Mutating a minibinder against an FMN-binding split barrel protein

The binder covered a surface where strands, loops and short helical stretches of the target meet, mixing hydrophobic side chains with arginines and exposed backbone. The target was a general stress protein with an FMN-binding split barrel domain, from unclassified Candidatus Omnitrophota.

Target sequence: MNREEVTDLIKDAGFGYLATTEGSQPRVRPMMPYLTEDGRELLVALLGRSRSIAQIKQNPKVEFCFVDRKMCYCRIVGKAKITGDAVKKAILWDNIPMLKQYFAGPQDQNFVLAEVTIESVEAMTPHQREPQAIRF

Starting binder, 76 residues: SERLSLDELRFALFSAFHQIDSEGVDDPDPFAKVIRNAVSSPEGRALLDRLIRGSPRRQDMARRALARARERAARQ

Computed backbone of the complex, before any changes:
Amino acid sequence: MNREEVTDLIKDAGFGYLATTEGSQPRVRPMMPYLTEDGRELLVALLGRSRSIAQIKQNPKVEFCFVDRKMCYCRIVGKAKITGDAVKKAILWDNIPMLKQYFAGPQDQNFVLAEVTIESVEAMTPHQREPQAIRF
Amino acid sequence: SERLSLDELRFALFSAFHQIDSEGVDDPDPFAKVIRNAVSSPEGRALLDRLIRGSPRRQDMARRALARARERAARQ
Repeated sequence: MNREEVTDLIKDAGFGYLATTEGSQPRVRPMMPYLTEDGRELLVALLGRSRSIAQIKQNPKVEFCFVDRKMCYCRIVGKAKITGDAVKKAILWDNIPMLKQYFAGPQDQNFVLAEVTIESVEAMTPHQREPQAIRF
Repeated sequence: SERLSLDELRFALFSAFHQIDSEGVDDPDPFAKVIRNAVSSPEGRALLDRLIRGSPRRQDMARRALARARERAARQ
């Protein structure tokens, strides 16, 4: 797979699985992230007071896994940071319609932004023996 | 402005109760809209009833979220 194919996989999957840590315990949950146009970050909306916020603040090392219906997958290693960037919150608001079910707008105090800076990407298809590193 | 489809509502409710059960969110505010949408139709009510059955935590949050939605409606 190439960069464009991985980008399409992320969009077509609709959601990914975000791995964090809580002390020594791995934690995983589904998320609906947005891959920024420059391909450098995944933007994630979190609810205020969620355990994910505390986990990210304690250890910023995270990984996303996306799987499509064709059993292709990618794993994205990165670092998460809790921020308040108004432009990026507006981008999420405009691109993830389900946010409107939980928040009054991009300025809602319960709407917390996590920015995941992408450090490495590996992709796999059913026809491969080993994952392929993808340059972003 | 438009009602959620039943599939969209199912996903929104499932995600809300995941935040309650697995992420420890105890604030009804972010769930007010989705619970109001659920109780707006017989199909949505039936779905909500199935998802909260047997869970005092979910039942309590659904009650609190609905009360919050009614408070917001009364202010308009």

Every structure and outcome here was computed, and none was checked by experiment. Each round made one mutation in the current lead, the best design up to that point.

The first round set P30→D against the starting design, and the predicted advantage went to the starting design. The binder's proline, in its second helix, had rested on target L47 and Y102. With aspartate, the complex could not be modelled reliably. A charge probably suited this hydrophobic spot poorly.

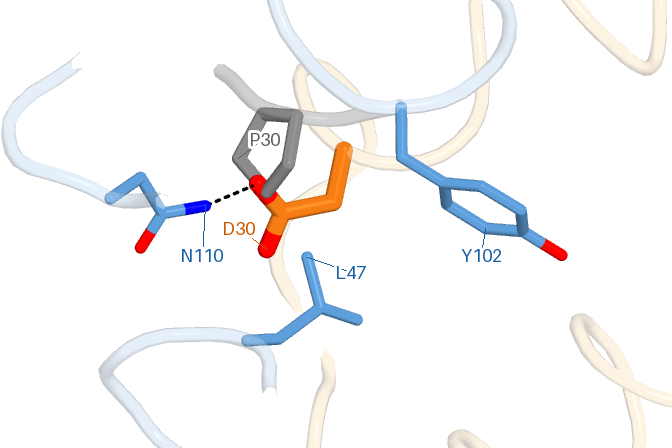
P30→D near target L47, Y102 and N110, with the old side chain in gray, the new one in orange and target residues in blue. Here and below, any dashes link polar atoms that lie close in one sampled model; the discussion ignores those that don't recur across predictions.

E23→H came next, and the verdict was a large predicted loss. In the first helix, the glutamate had formed a salt bridge with target R29 and hydrogen bonds to S52 and the backbone of R51 and S52. Histidine gave no dependable binding geometry, plausibly because a mostly neutral ring cannot replace a carboxylate in that network.

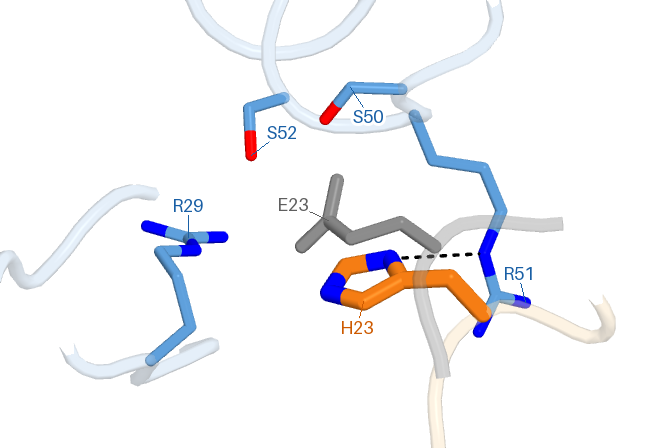
E23→H with target R29, S50, R51 and S52.

S22→N seemed to leave predicted affinity intact, and the lead was kept. Both residues hydrogen bonded to target R51 through their own backbone, which may be why the side chain mattered little.

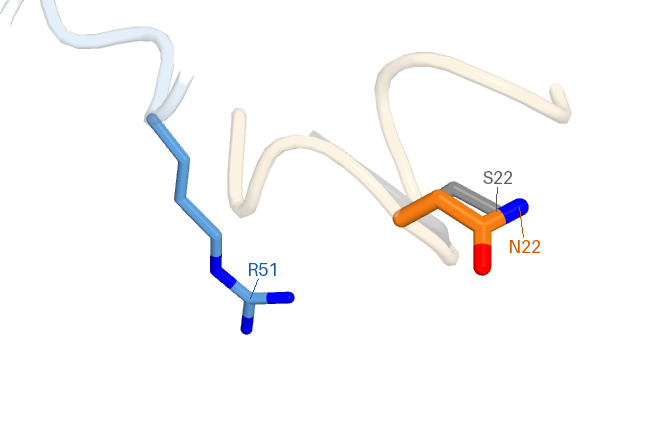
S22→N beside target R51.

Between K33→L and the current lead, the prediction strongly favored the lead. This second-helix lysine had lain against target Q101 and hydrogen bonded to the backbone of F103. Leucine has no side-chain donor, a likely reason the variant found no convincing placement.

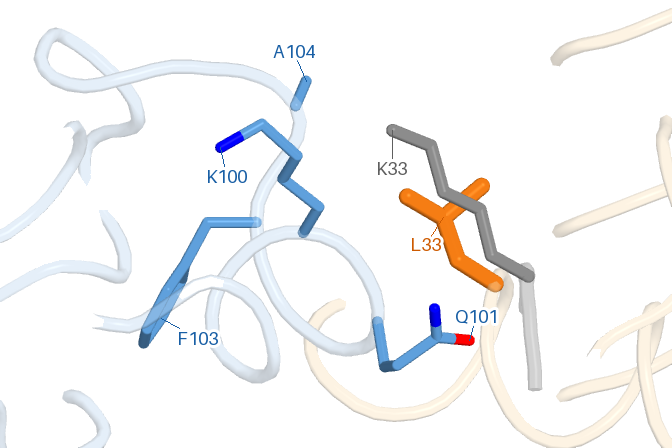
K33→L with target K100, Q101 and F103.

For P30→S, the verdict was a predicted loss. Serine hydrogen bonded to target N110 but gave up the packing on L47 and Y102. Elsewhere, binder H18 reached target R29 and P30, and binder E23 added a hydrogen bond to S50. As with aspartate, a polar group was apparently a poor trade for the proline ring.

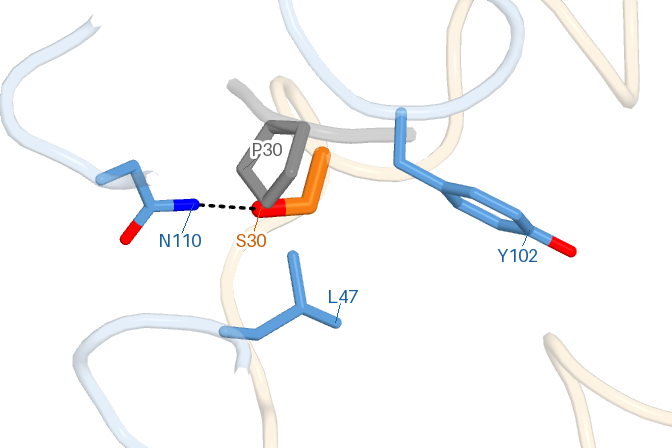
P30→S with target L47, Y102 and N110.

F31→H was predicted to diminish affinity sharply. The phenylalanine, in the second helix, had packed against target L47, whereas the histidine variant could not be positioned with confidence. A smaller, more polar ring presumably made a poor partner for leucine.

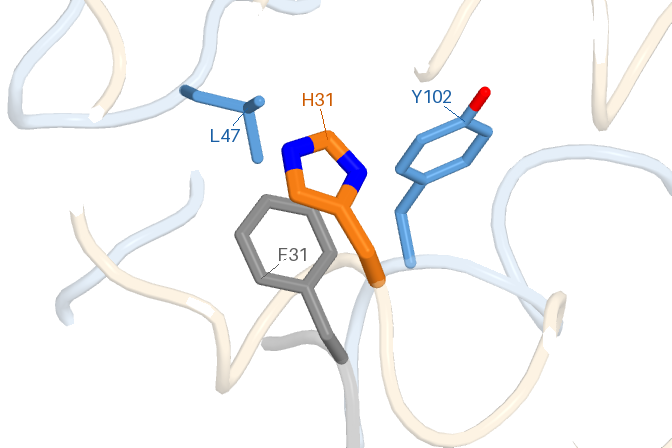
F31→H near target L47 and Y102.

S15→Y against the current lead gave a large predicted advantage to the variant. The serine, in the first helix, had only grazed target Y102. Tyrosine packed against both M32 and Y102, and binder H18 gained contact with target R29 and P30. The ring probably filled hydrophobic space that serine had left empty. This variant became the current lead.

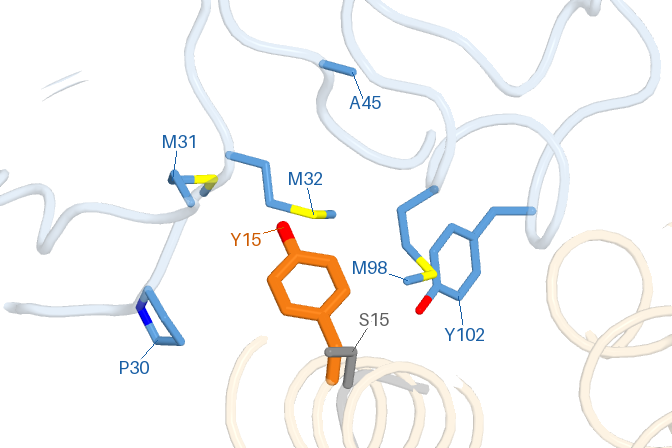
S15→Y among target residues including M32, M98 and Y102.

F11→W drew a neutral verdict on predicted binding and was not kept. The first-helix phenylalanine had touched target F15 and M32, while tryptophan held only F15. The larger ring may have made up for the lost contact, but it brought no benefit.

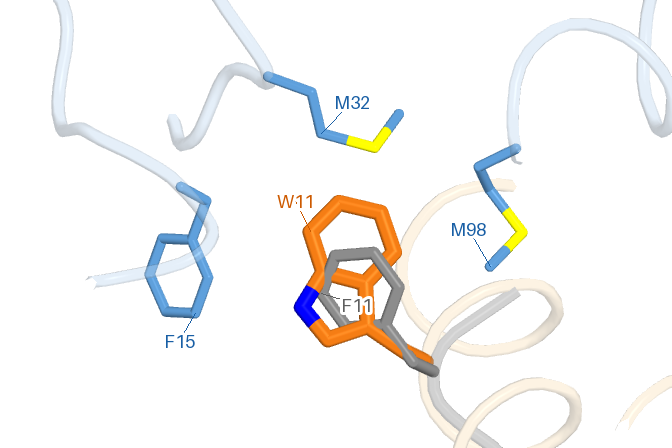
F11→W with target F15, M32 and M98.

F31→I appeared to lower predicted affinity. Isoleucine kept no lasting contact with the target, so the packing on L47 disappeared, and binder P30 also lost target Y102. Together with the histidine result, this suggested that the position needed both the reach and the nonpolar face of phenylalanine.

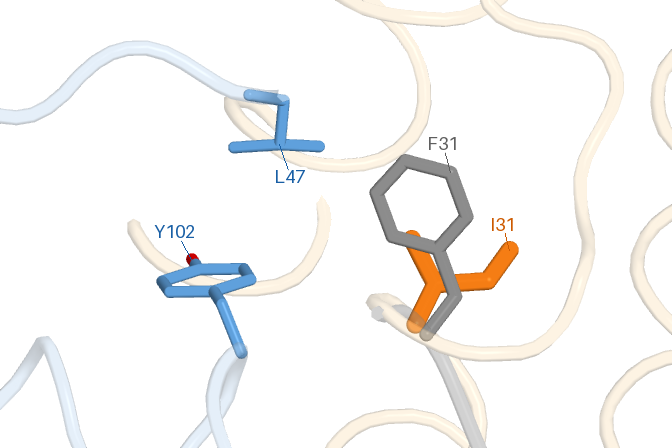
F31→I near target L47 and Y102.

K33→R and the current lead tied in predicted binding, so lysine stayed. In this lead, lysine hydrogen bonded to the backbone of target K100 and F103. Arginine kept the K100 bond and the packing on Q101, which suggested that another long, positively charged donor could serve even without the F103 bond.

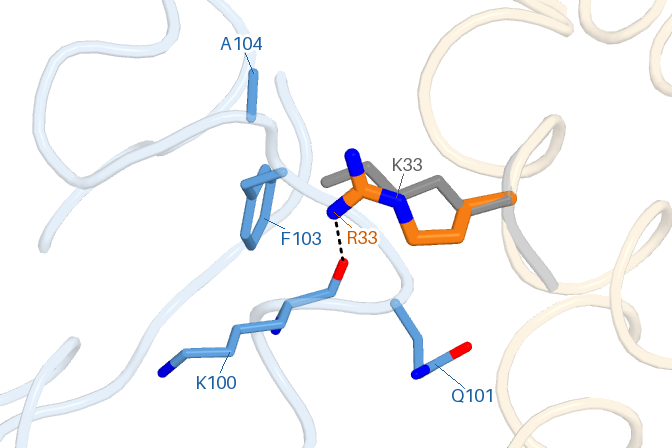
K33→R with target K100, Q101 and F103.

The computed verdict on D26→E was neutral, leaving the lead unchanged. This loop aspartate had formed a salt bridge with target R49 in the starting design, but had no persistent partner in the current lead. Glutamate found none either, and a new contact between binder P30 and target N110 made no evident difference.

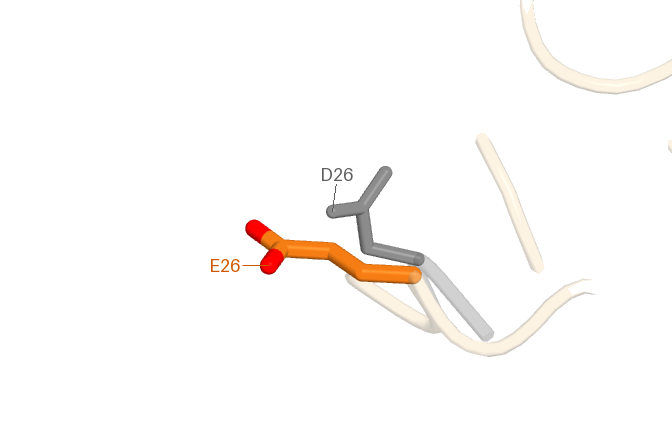
D26→E, with no target residue close enough to be drawn.

H18→Q was predicted to enhance affinity. The first-helix histidine had leaned on target R29 and P30. Glutamine let go of R29 but kept P30 and hydrogen bonded to its backbone, while binder F14 gained packing on target F15 and P30. The flexible amide probably reached a carbonyl that the ring could not. The new lead carried both Y15 and Q18.

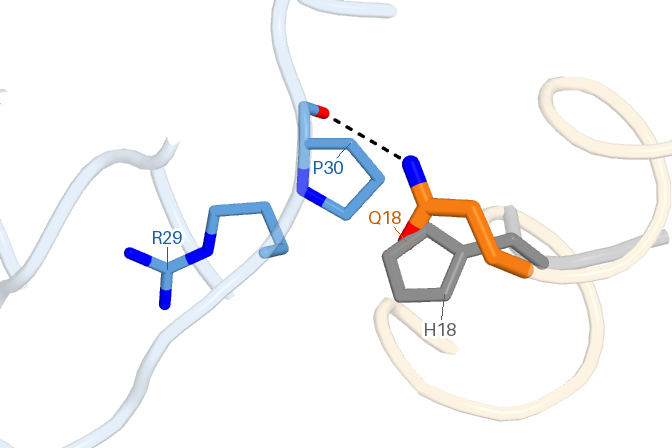
H18→Q beside target R29 and P30.

Comparing V25→Y with the current lead, the modelled advantage lay with the lead. The loop valine had sat against target L47 and S50, and tyrosine lay on L47 and R49 instead. Binder D27 gained contact with target R49 and binder F31 with Y102, but Q18 lost its hydrogen bond, and E23 lost its backbone pairing with target R51 and its packing on S52. The bulky ring seemed to have displaced useful neighbors.

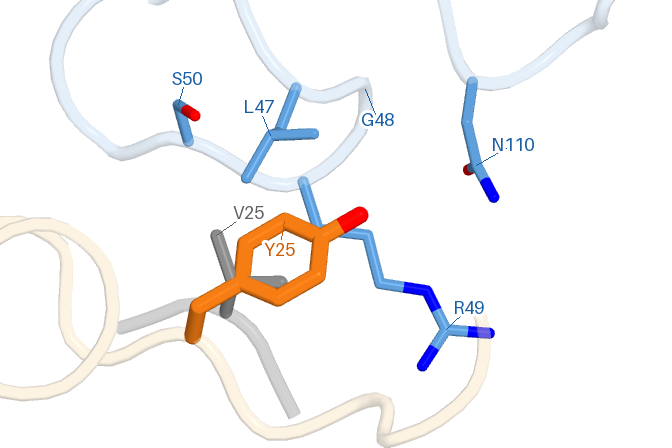
V25→Y with target L47, R49 and S50.

K33→W was judged a loss in predicted binding. Tryptophan still lay against target Q101 but lacked lysine's hydrogen bond to the K100 backbone, and a salt bridge from binder D26 to target R49 did not compensate. Considered alongside leucine and arginine, it implied that packing alone was insufficient here.

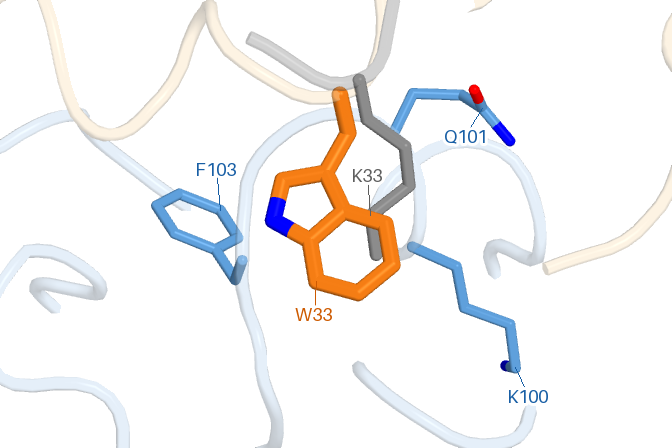
K33→W with target K100, Q101 and F103.

E23→L seemed to weaken predicted binding. Leucine touched target R29 and kept the backbone pairing with R51, but the salt bridge and side-chain hydrogen bonds were gone. Binder F14 lost its packing and Q18 its hydrogen bond, although binder D26 and D27 engaged target R49. Like histidine, leucine pointed to the value of the carboxylate.

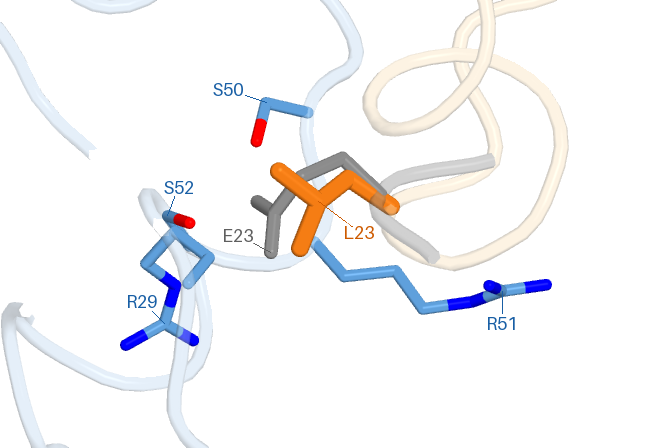
E23→L with target R29, S50, R51 and S52.

With Y15→K set against the current lead, the lead had the predicted advantage. Lysine kept target Y102 and hydrogen bonded to the backbone of target P30, but abandoned tyrosine's packing on target F15 and M32. Binder Q18 lost its own bond to that backbone, and binder F14 slipped off target F15. A thin, charged chain probably could not fill the space as a ring did.

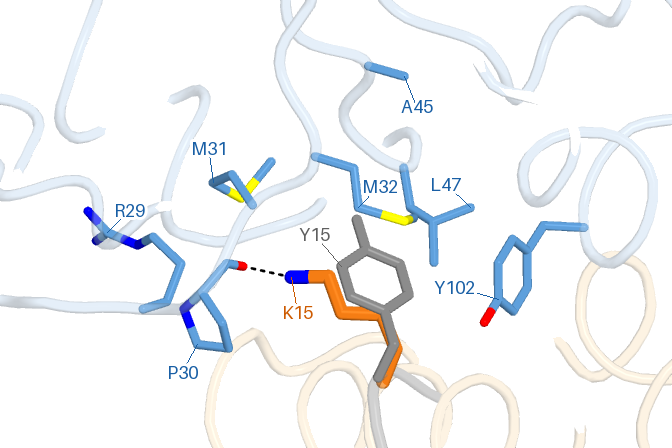
Y15→K among target residues including P30, M32 and Y102.

The verdict on A12→Q was a predicted loss. This first-helix position kept its backbone hydrogen bond to target Y102, and glutamine added packing on M98 and Q101. Binder V34 gained contact with target Q101 and Y102, while binder L4 lost Q101. These contacts did not clearly explain the result, though crowding was a possibility.

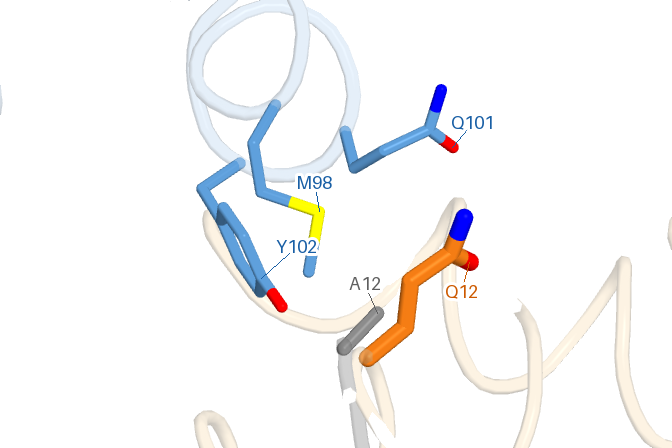
A12→Q with target M98, Q101 and Y102.

V34→S was predicted to reduce affinity. Both residues, in the second helix, only brushed target Q101 and Y102, and binder F31 even gained packing on Y102. The contacts offered no explanation, although serine may have supported the binder's own core less well.

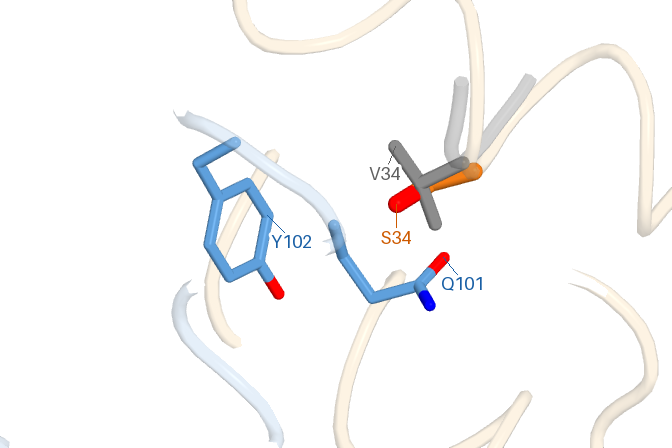
V34→S near target Q101 and Y102.

The best design overall carried S15→Y and H18→Q. It was predicted to bind far better than the start, and its interface was modelled with confidence.

Final binder: SERLSLDELRFALFYAFQQIDSEGVDDPDPFAKVIRNAVSSPEGRALLDRLIRGSPRRQDMARRALARARERAARQ

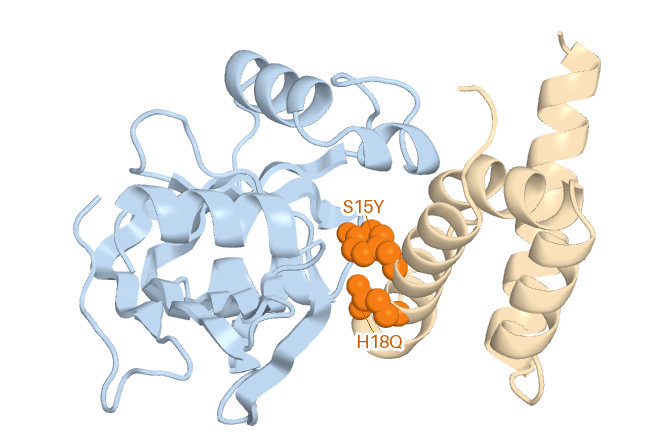
The whole final complex, with the target in pale blue, the binder in pale orange and the side chains that differ from the start as orange spheres.

On this target, the predictions favored a hydrophobic center with well-placed polar groups around it. The center wanted tyrosine at binder position 15, against target F15, M32 and Y102, with aromatic neighbors at 11 and 14. Target L47 was best covered by a compact valine at binder position 25, proline at 30 and phenylalanine at 31. Around these, the models preferred glutamate at 23 for target R29 and the R51–S52 backbone, glutamine at 18 for the backbone of target P30, and lysine or arginine at 33 for the backbone of target K100.

Binder positions 22 and 26 tolerated conservative changes. The predictions argued against small or charged residues at 15, polar ones at 30, 31 or 34, added bulk at 12 or 25, and removing the charge at 23 or 33. New contacts were not enough when they came at the expense of the central packing or the hydrogen bonds to the target's backbone.